# Fitting a minibinder to a YopX domain protein

The surface covered by the binder was a patch of β-strands, rich in nonpolar side chains and bordered by loops and polar and charged groups. It belonged to a YopX protein domain-containing protein from Paenibacillus sp. FSL H7-0331, and the sequence used may represent one domain of that protein.

Target sequence: MRIWQVAAGDGARDCSNLFLMHDVMLISPGGLGHFGEGKDRYYVSNVEKGIVDQIANFHSGPISGDVVLLRKGKRVIAIGKIPDPPNDEYQWDESFGDVLGWDSDIVAEFNGRKVLFPS

Starting binder, 73 residues: SNEGNYSEKEKKEVLDAAREWFISKLEKGIDKAKNKEQVDKLKDILDGFQILITKEEYKKYSKKLDEVEKKVN

The predicted pose of the binder on its target:
Amino acid sequence: MRIWQVAAGDGARDCSNLFLMHDVMLISPGGLGHFGEGKDRYYVSNVEKGIVDQIANFHSGPISGDVVLLRKGKRVIAIGKIPDPPNDEYQWDESFGDVLGWDSDIVAEFNGRKVLFPS
Amino acid sequence: SNEGNYSEKEKKEVLDAAREWFISKLEKGIDKAKNKEQVDKLKDILDGFQILITKEEYKKYSKKLDEVEKKVN
Repeated sequence: MRIWQVAAGDGARDCSNLFLMHDVMLISPGGLGHFGEGKDRYYVSNVEKGIVDQIANFHSGPISGDVVLLRKGKRVIAIGKIPDPPNDEYQWDESFGDVLGWDSDIVAEFNGRKVLFPS
Repeated sequence: SNEGNYSEKEKKEVLDAAREWFISKLEKGIDKAKNKEQVDKLKDILDGFQILITKEEYKKYSKKLDEVEKKVN
């Protein structure tokens, strides 16, 4: 069992309510596609190697029952768990920004995982 | 995004905050529990999130939940 700390957004957007509403956690960049199907694209890209390593950990690290801390700075927003199979799988979605209901026309590609956030 | 640009010090501070947050929520739940279903739910929460607390704290709250279960039965 591991603890994963996940940022509730980036400098441009606060995603905390959307993660909680949709029971997900997301990591960017995702514009290079599904990590498992195209690892080489990520490693030869302009993306910093430390960030690629984080995406690799996101793809393969979390397992069912792992704890997720949704944080914003030093604040804990919510605590959740990686679900039981088959809902514990890594996902990639080219249109996940639209699913999250962002006010932008921008289609955002993300690496994602389901997370159960109990109330 | 996962793991942002946080230092190891900041990660530890968040873990300490999560432990305090979890204990506070758990204690409130224990104080308000009125039936076996609520106690069973709290036991599941304690077991599922036990990595956030010490083994001593886990034993403490597991024992408290057993005591509350006897009162509501």

The binder's N-terminal loop lay along the target, with Ser1 making backbone hydrogen bonds to target Ala7 and Leu26. Its first helix ran past target Gln5, Leu69, Arg71 and Lys74. From its second helix, Phe49, Ile51 and Leu52 gathered around target Ile3, Val67 and Ile79.

All structures and binding effects described here were computed, and none was measured. A script chose the substitutions, and each variant was built from and compared with the current lead, initially the starting design. Substituted residues always belong to the binder.

## 1. Ala17 to Asp

Changing Ala17 to Asp was predicted to impair binding. In the first helix, alanine had only grazed target Lys74 and Val76, and the variant could not be placed reliably. Although aspartate might have paired with the lysine, the site may have had little room for a larger, charged group beside the valine.

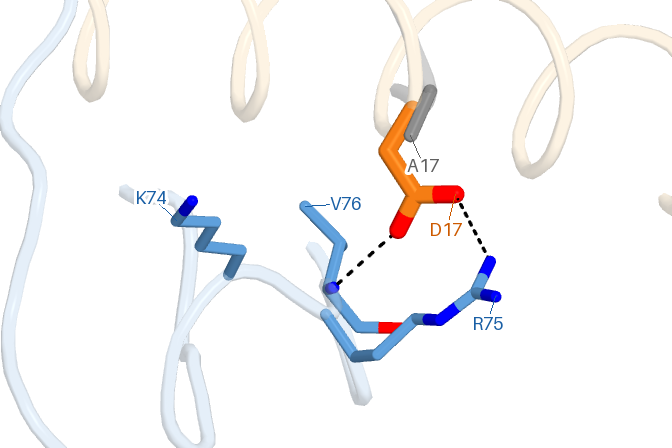
Ala17 to Asp beside target Lys74, Arg75 and Val76, with the old side chain gray, the new one orange and target residues blue. Dashes in these pictures mark polar contacts in a single prediction; the description keeps to bonds found in a majority of the models.

## 2. Tyr6 to Ser and Gly48 to Glu

With Tyr6 changed to Ser and Gly48 to Glu, predicted binding stayed about the same. Glu48, in the second helix, formed a salt bridge with target Lys81. In the loop, however, serine lost tyrosine's contact with target Arg71, and binder Glu3 lost its backbone hydrogen bond to target Gln5. Gains and losses may have cancelled, and neither substitution was kept.

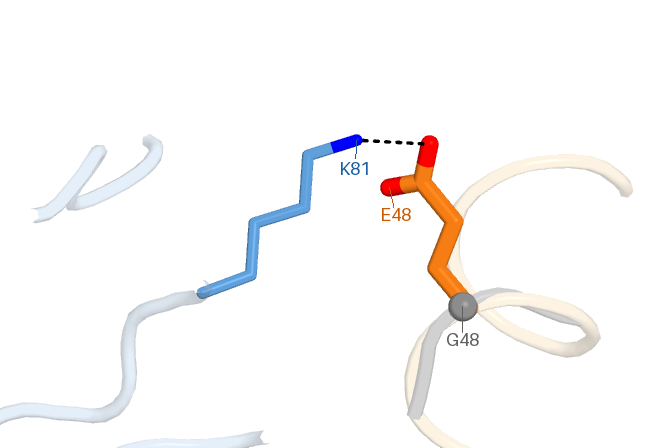
Gly48 to Glu beside target Lys81.

## 3. Ser1 to Leu

Replacing Ser1 with Leu left the modelled interaction essentially unchanged. Leucine reached the nonpolar target residues Cys15, Phe19 and Phe110, but its backbone bonded to target Gly9 instead of Ala7 and Leu26. The backbone bond from binder Glu3 to target Gln5 also disappeared. Extra burial perhaps only offset the altered bonding, and the current lead stood.

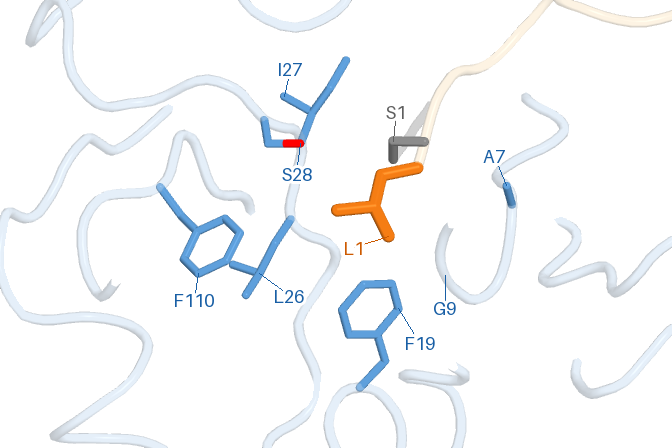
Ser1 to Leu among target Ala7, Gly9, Phe19, Leu26, Ile27 and Phe110.

## 4. Val14 to Tyr

The modelled interaction got weaker when Val14 became Tyr. Valine had nestled against target Gln5, Arg71 and Lys74 from the first helix, whereas the variant had no dependable placement. The aromatic ring was probably too bulky for that space.

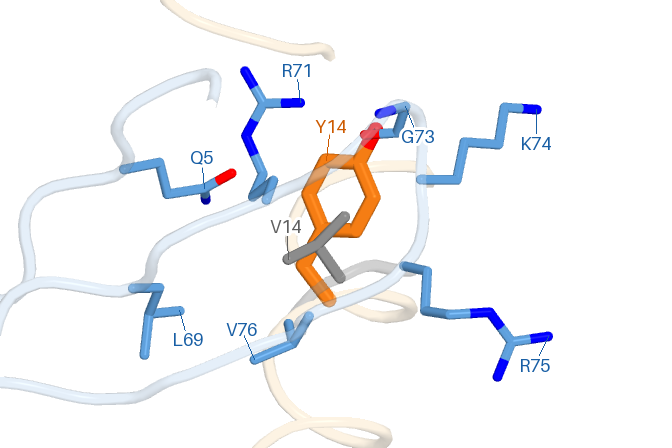
Val14 to Tyr near target Gln5, Arg71 and Lys74.

## 5. Glu10 to Gln and Phe49 to His

Together, Glu10 to Gln and Phe49 to His were predicted to diminish binding sharply. Glu10 had merely brushed target Arg71 and Lys74, while Phe49 had rested on a broad patch comprising target Val67, Ile79, Gly80, Lys81 and Pro118. The variant's position was uncertain. A more polar ring on that patch was a plausible cause, though the lost negative charge could also have mattered.

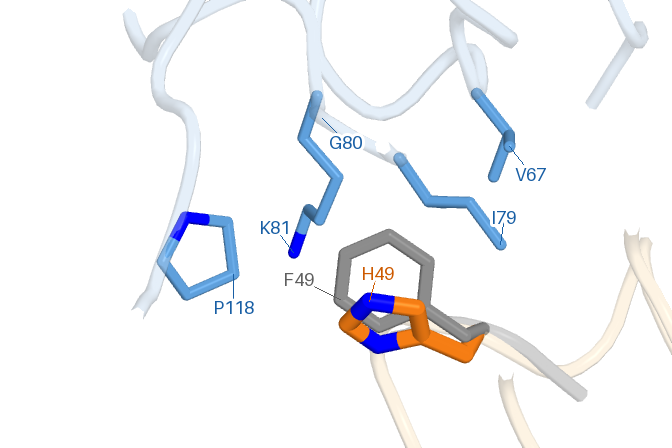
Phe49 to His, overlaid on the earlier design's pose, with target Val67, Ile79, Gly80, Lys81 and Pro118.

## 6. Val14 to Ala

Shortening Val14 to Ala was predicted to impair binding. No trustworthy arrangement replaced valine's contacts with target Gln5, Arg71 and Lys74. Alanine presumably left the space underfilled, and together with the tyrosine result this suggested a narrow size preference.

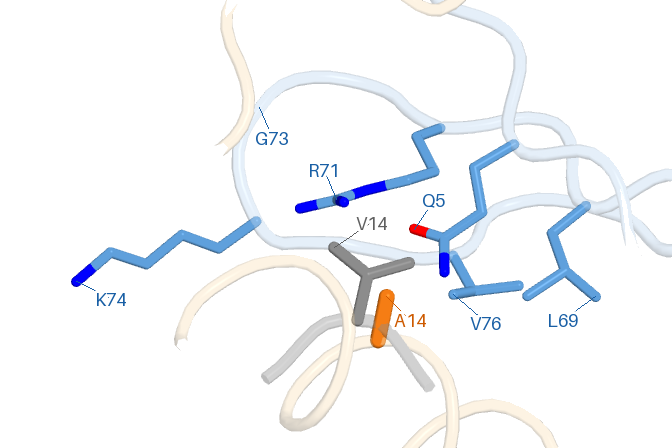
Val14 to Ala near target Gln5, Leu69, Arg71 and Lys74.

## 7. Ile51 to Glu

Substituting Glu for Ile51 weakened the modelled interaction. Isoleucine had lain against target Met1, Arg2, Ile3 and Val67, and the variant could not be docked with confidence. Despite the nearby arginine, this mostly nonpolar site probably offered little compensation for stripping water from a carboxylate.

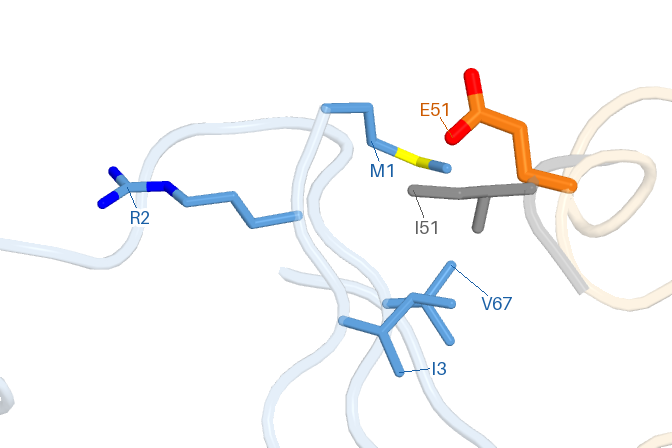
Ile51 to Glu beside target Met1, Arg2, Ile3 and Val67.

## 8. Ala17 to Ile, Ala18 to Leu and Trp21 to Glu

Changing Ala17 to Ile, Ala18 to Leu and Trp21 to Glu was predicted to impair binding severely. These first-helix residues had faced the target's strands, with Ala18 against Leu69 and Trp21 against Ile79. The variant found no reliable position. Crowding at the alanine sites or an acid beside the target isoleucine could have been responsible, but the effects could not be separated.

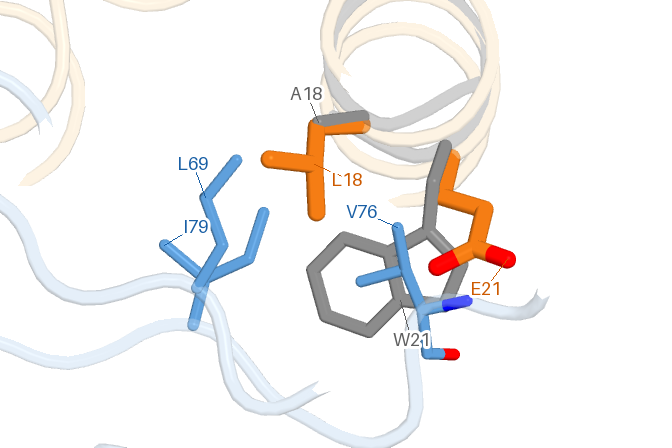
Ala18 to Leu and Trp21 to Glu, overlaid on the earlier design's pose, with target Leu69, Val76 and Ile79.

## 9. Phe49 to Val

On its own, Phe49 to Val was predicted to diminish binding, and it left the binder's placement uncertain. Valine was nonpolar but probably too short to span the patch from target Val67 to Pro118. Alongside the histidine variant, this suggested that the site needed both breadth and hydrophobicity.

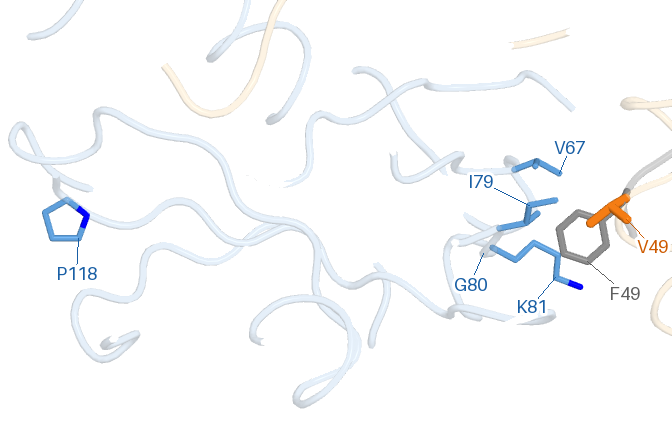
Phe49 to Val against target Val67, Ile79, Gly80, Lys81 and Pro118.

## 10. Glu3 to Phe and Val14 to Ile

The modelled interaction became weaker with Glu3 changed to Phe and Val14 to Ile. Glu3 had held the loop to target Gln5 through its backbone, and Val14 had touched the same residue. The new complex was too uncertain to interpret. Even one extra carbon may have crowded position 14, but the loop's new aromatic ring could equally have been responsible.

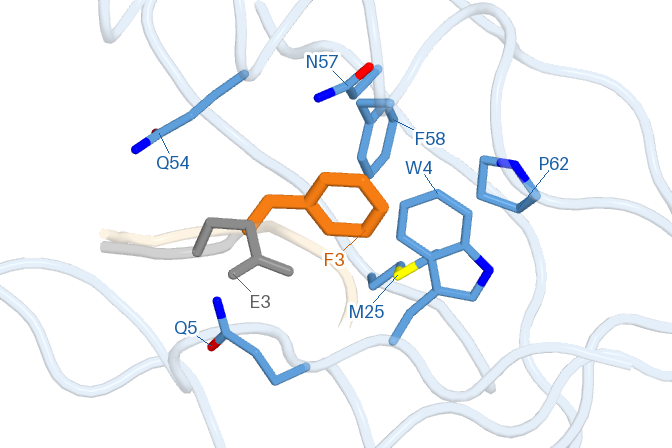
Glu3 to Phe near target Trp4, Gln5, Gln54 and Phe58.

## 11. Glu3 to Asp and Val14 to Tyr

Combining Glu3 to Asp with Val14 to Tyr was predicted to impair binding. The binder shifted, and tyrosine touched target Arg71 and Lys74 without retaining valine's contact with Gln5. The backbone hydrogen bonds from binder positions 3 and 11 to target Gln5 were both lost. This was consistent with the large ring displacing the helix, since tyrosine alone had also been unfavorable.

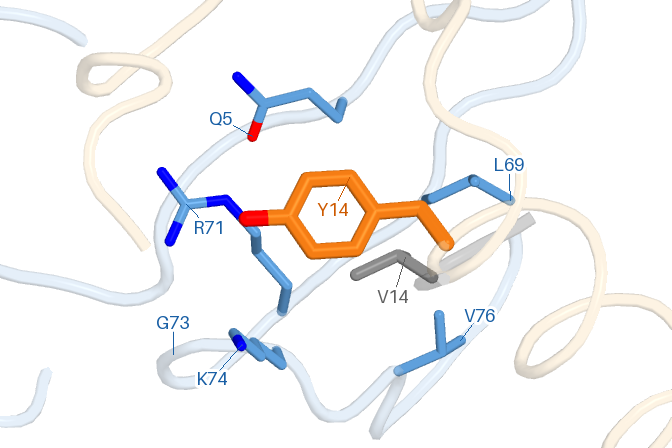
Val14 to Tyr with target Gln5, Leu69, Arg71 and Lys74.

## 12. Glu3 to Asp and Ala17 to Phe

Predicted binding diminished when Glu3 became Asp and Ala17 became Phe. Without a dependable placement, neither the loop's bond to target Gln5 nor the helix's light contact with target Lys74 and Val76 could be followed. Every enlargement of Ala17 had appeared in a weaker variant, hinting at limited room, although only the aspartate at position 17 had been tested alone.

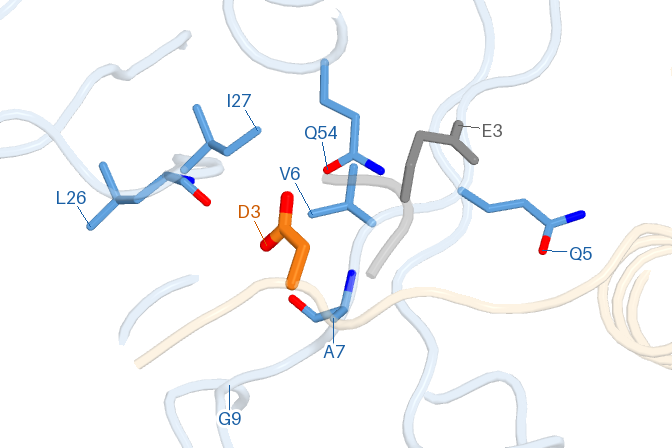
Glu3 to Asp, overlaid on the earlier design's pose, near target Gln5, Ala7, Ile27 and Gln54.

## 13. Ser1 to Leu, Tyr6 to Gln and Trp21 to Lys

The combination of Ser1 to Leu, Tyr6 to Gln and Trp21 to Lys was predicted to boost binding greatly. This time Leu1 kept the backbone hydrogen bonds to target Ala7 and Leu26 while contacting Gly9, Cys15 and Phe110. Gln6 added hydrogen bonds to target Gln5 and Arg71. Lys21 lay against target Val76 and Ile79, presumably using the hydrocarbon portion of its side chain.

Elsewhere, binder Asn2 bonded to the backbone of target Ser28. Binder Glu3 exchanged its backbone bond to target Gln5 for contact with Ala7 and a salt bridge with Arg71, while binder Lys11 lost its packing against Gln5. A better-seated loop may explain the gain, but no substitution could take sole credit, and Leu1 alone had been neutral. All three were carried forward in the current lead.

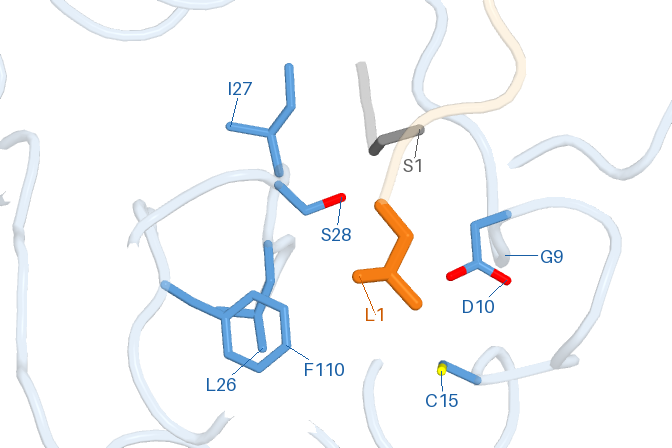
Ser1 to Leu among target Gly9, Cys15, Leu26, Ile27 and Phe110.

## 14. Asn2 to Gln and Phe22 to His

Changing Asn2 to Gln and Phe22 to His made the modelled interaction much weaker. Asn2 had hydrogen-bonded to target Gln54 and the Ser28 backbone, whereas Phe22, in the first helix, had only skimmed target Ile79. The variant could not be positioned reliably. The longer amide may have overshot its partners, or histidine may have disturbed the binder's own packing.

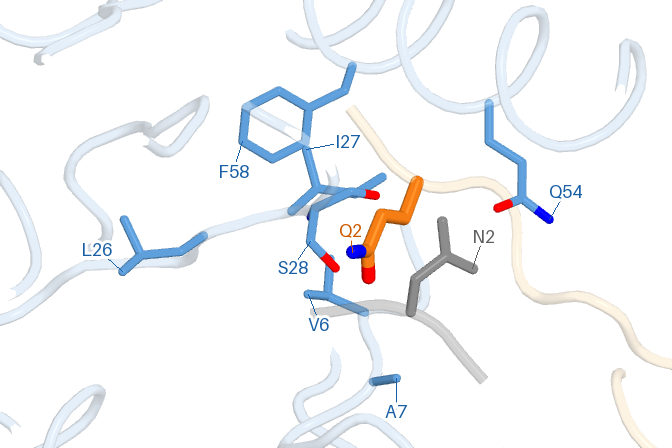
Asn2 to Gln, overlaid on the earlier design's pose, near target Ile27, Ser28 and Gln54.

## 15. Lys11 to Gly and Glu13 to Lys

Lys11 to Gly together with Glu13 to Lys was predicted to diminish binding greatly. The salt bridge from Glu13 to target Lys74 gave way to neighboring positive charges. Position 11 lost its backbone bond to target Gln5, and the binder's loop lost hydrogen bonds to target Leu26 and Ser28. Charge repulsion and a helix loosened by glycine could both have contributed.

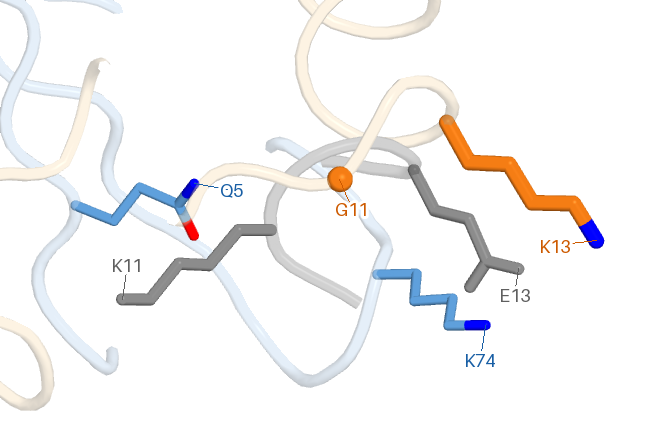
Glu13 to Lys and Lys11 to Gly with target Gln5 and Lys74.

## 16. Glu3 to Phe, Phe49 to His and Ile51 to Asp

A large loss of predicted binding followed Glu3 to Phe, Phe49 to His and Ile51 to Asp. The first removed the acid that had paired with target Arg71, and the others made the residues covering target Ile3, Val67 and Ile79 more polar. No credible placement emerged, and any of these changes may have contributed.

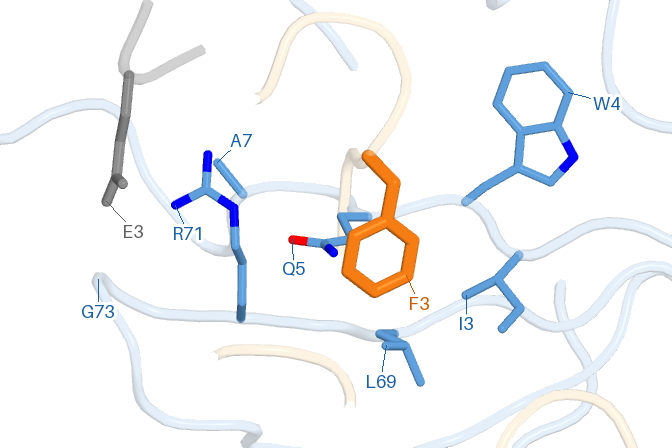
Glu3 to Phe, overlaid on the earlier design's pose, near target Gln5, Ala7 and Arg71.

## 17. Glu3 to Asp and Lys71 to Arg

Changing Glu3 to Asp and Lys71 to Arg was predicted to improve binding. Aspartate preserved the contact with target Ala7 and the salt bridge to target Arg71. The binder's own position 71, in its third helix, had no lasting target contact before or after. These contacts did not explain the gain. Both substitutions entered the current lead, though Asp3 had earlier appeared in weaker variants with different partners.

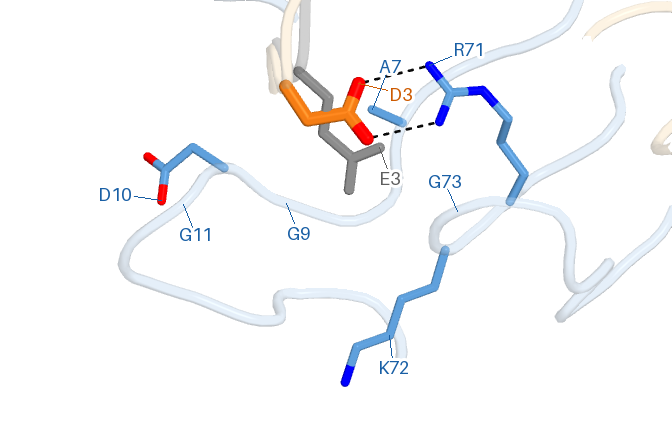
Glu3 to Asp near target Ala7, Gly9 and Arg71.

## 18. Leu15 to Glu

The modelled interaction got stronger when Leu15 became Glu. Leucine had leaned on target Ile3 from the first helix, whereas glutamate only grazed Ile3, Gln5 and Leu69. Binder Asn2 gained contact with target Ile51, and the backbone of binder Gly4 bonded to target Gln54. Meanwhile, Asn2 lost a backbone bond to target Gly9, and binder Phe49 lost contact with target Pro118. The benefit may have arisen indirectly as the loop resettled, since the glutamate's own contacts did not account for it. Glu15 was retained in the current lead.

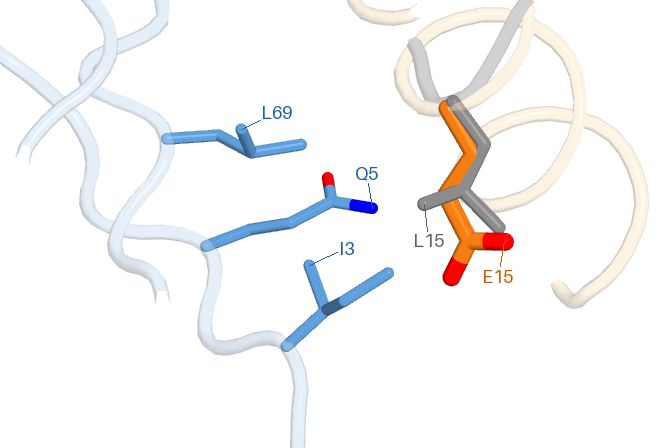
Leu15 to Glu beside target Ile3, Gln5 and Leu69.

## 19. Asp3 to Ser and Ile51 to Asn

Replacing Asp3 with Ser and Ile51 with Asn was predicted to impair binding severely. Serine gave up the salt bridge to target Arg71, and asparagine touched target Met1 and Ile3 but no longer Arg2 or Val67. Binder Leu1 also lost its backbone bonds to target Ala7 and Leu26. Added contacts from binder Ala18 to target Val76 and binder Phe49 to target Pro118 apparently could not offset the losses in both loop and helix. Neither substitution was kept.

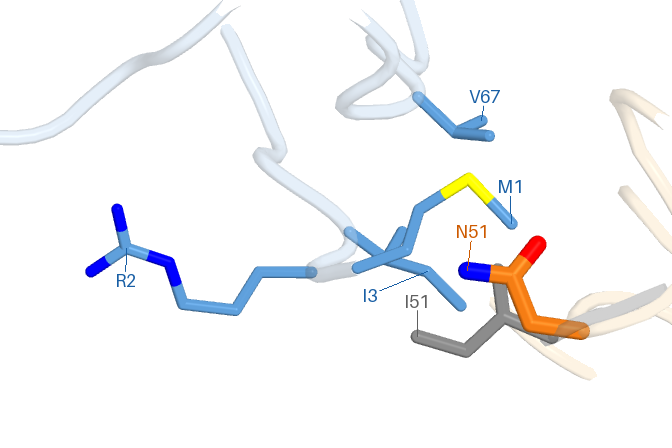
Ile51 to Asn beside target Met1, Arg2, Ile3 and Val67.

## The resulting design

The best design was variant 18, which carried Ser1 to Leu, Glu3 to Asp, Tyr6 to Gln, Leu15 to Glu, Trp21 to Lys and Lys71 to Arg. Its interface was modelled with confidence, and it was predicted to bind far better than the starting design.

Final sequence: LNDGNQSEKEKKEVEDAAREKFISKLEKGIDKAKNKEQVDKLKDILDGFQILITKEEYKKYSKKLDEVEKRVN

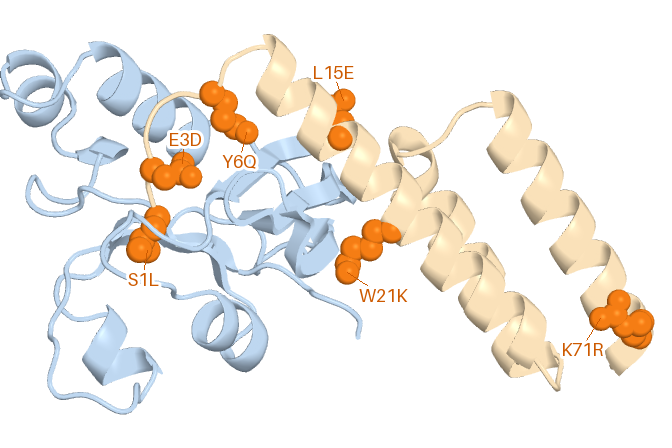
The final complex, with the target pale blue, the binder pale orange and side chains that differ from the start shown as orange spheres.

## What the predictions favored

On the target's Ile3, Val67 and Ile79 patch, the predictions favored a broad nonpolar ring at binder position 49 and an aliphatic side chain at 51. Leu52 completed this cluster but was never varied. Shrinking Phe49 or placing a charge at position 51 was unfavorable, and other polar replacements at these sites appeared only in much weaker variants.

Along the first helix, they favored valine at 14, with both smaller and larger side chains best avoided. Small residues at 17 and 18 and an acid at 13 facing target Lys74 were also preferred, although much of that evidence came from combined substitutions. Glutamate outperformed leucine at 15, and lysine was accommodated at 21, so not every position beside a nonpolar target residue needed to be hydrophobic.

In the N-terminal loop, the favored arrangement combined Leu1 against target Cys15, Phe19 and Phe110 with intact backbone bonds to target Ala7 and Leu26. It also included a short amide at 2 for target Ser28 and Gln54, an acid at 3 for target Arg71, and glutamine at 6 for target Gln5 and Arg71. These loop preferences were supported as a group, and the predictions favored adding nonpolar contact while keeping the loop's hydrogen bonds and salt bridge in place.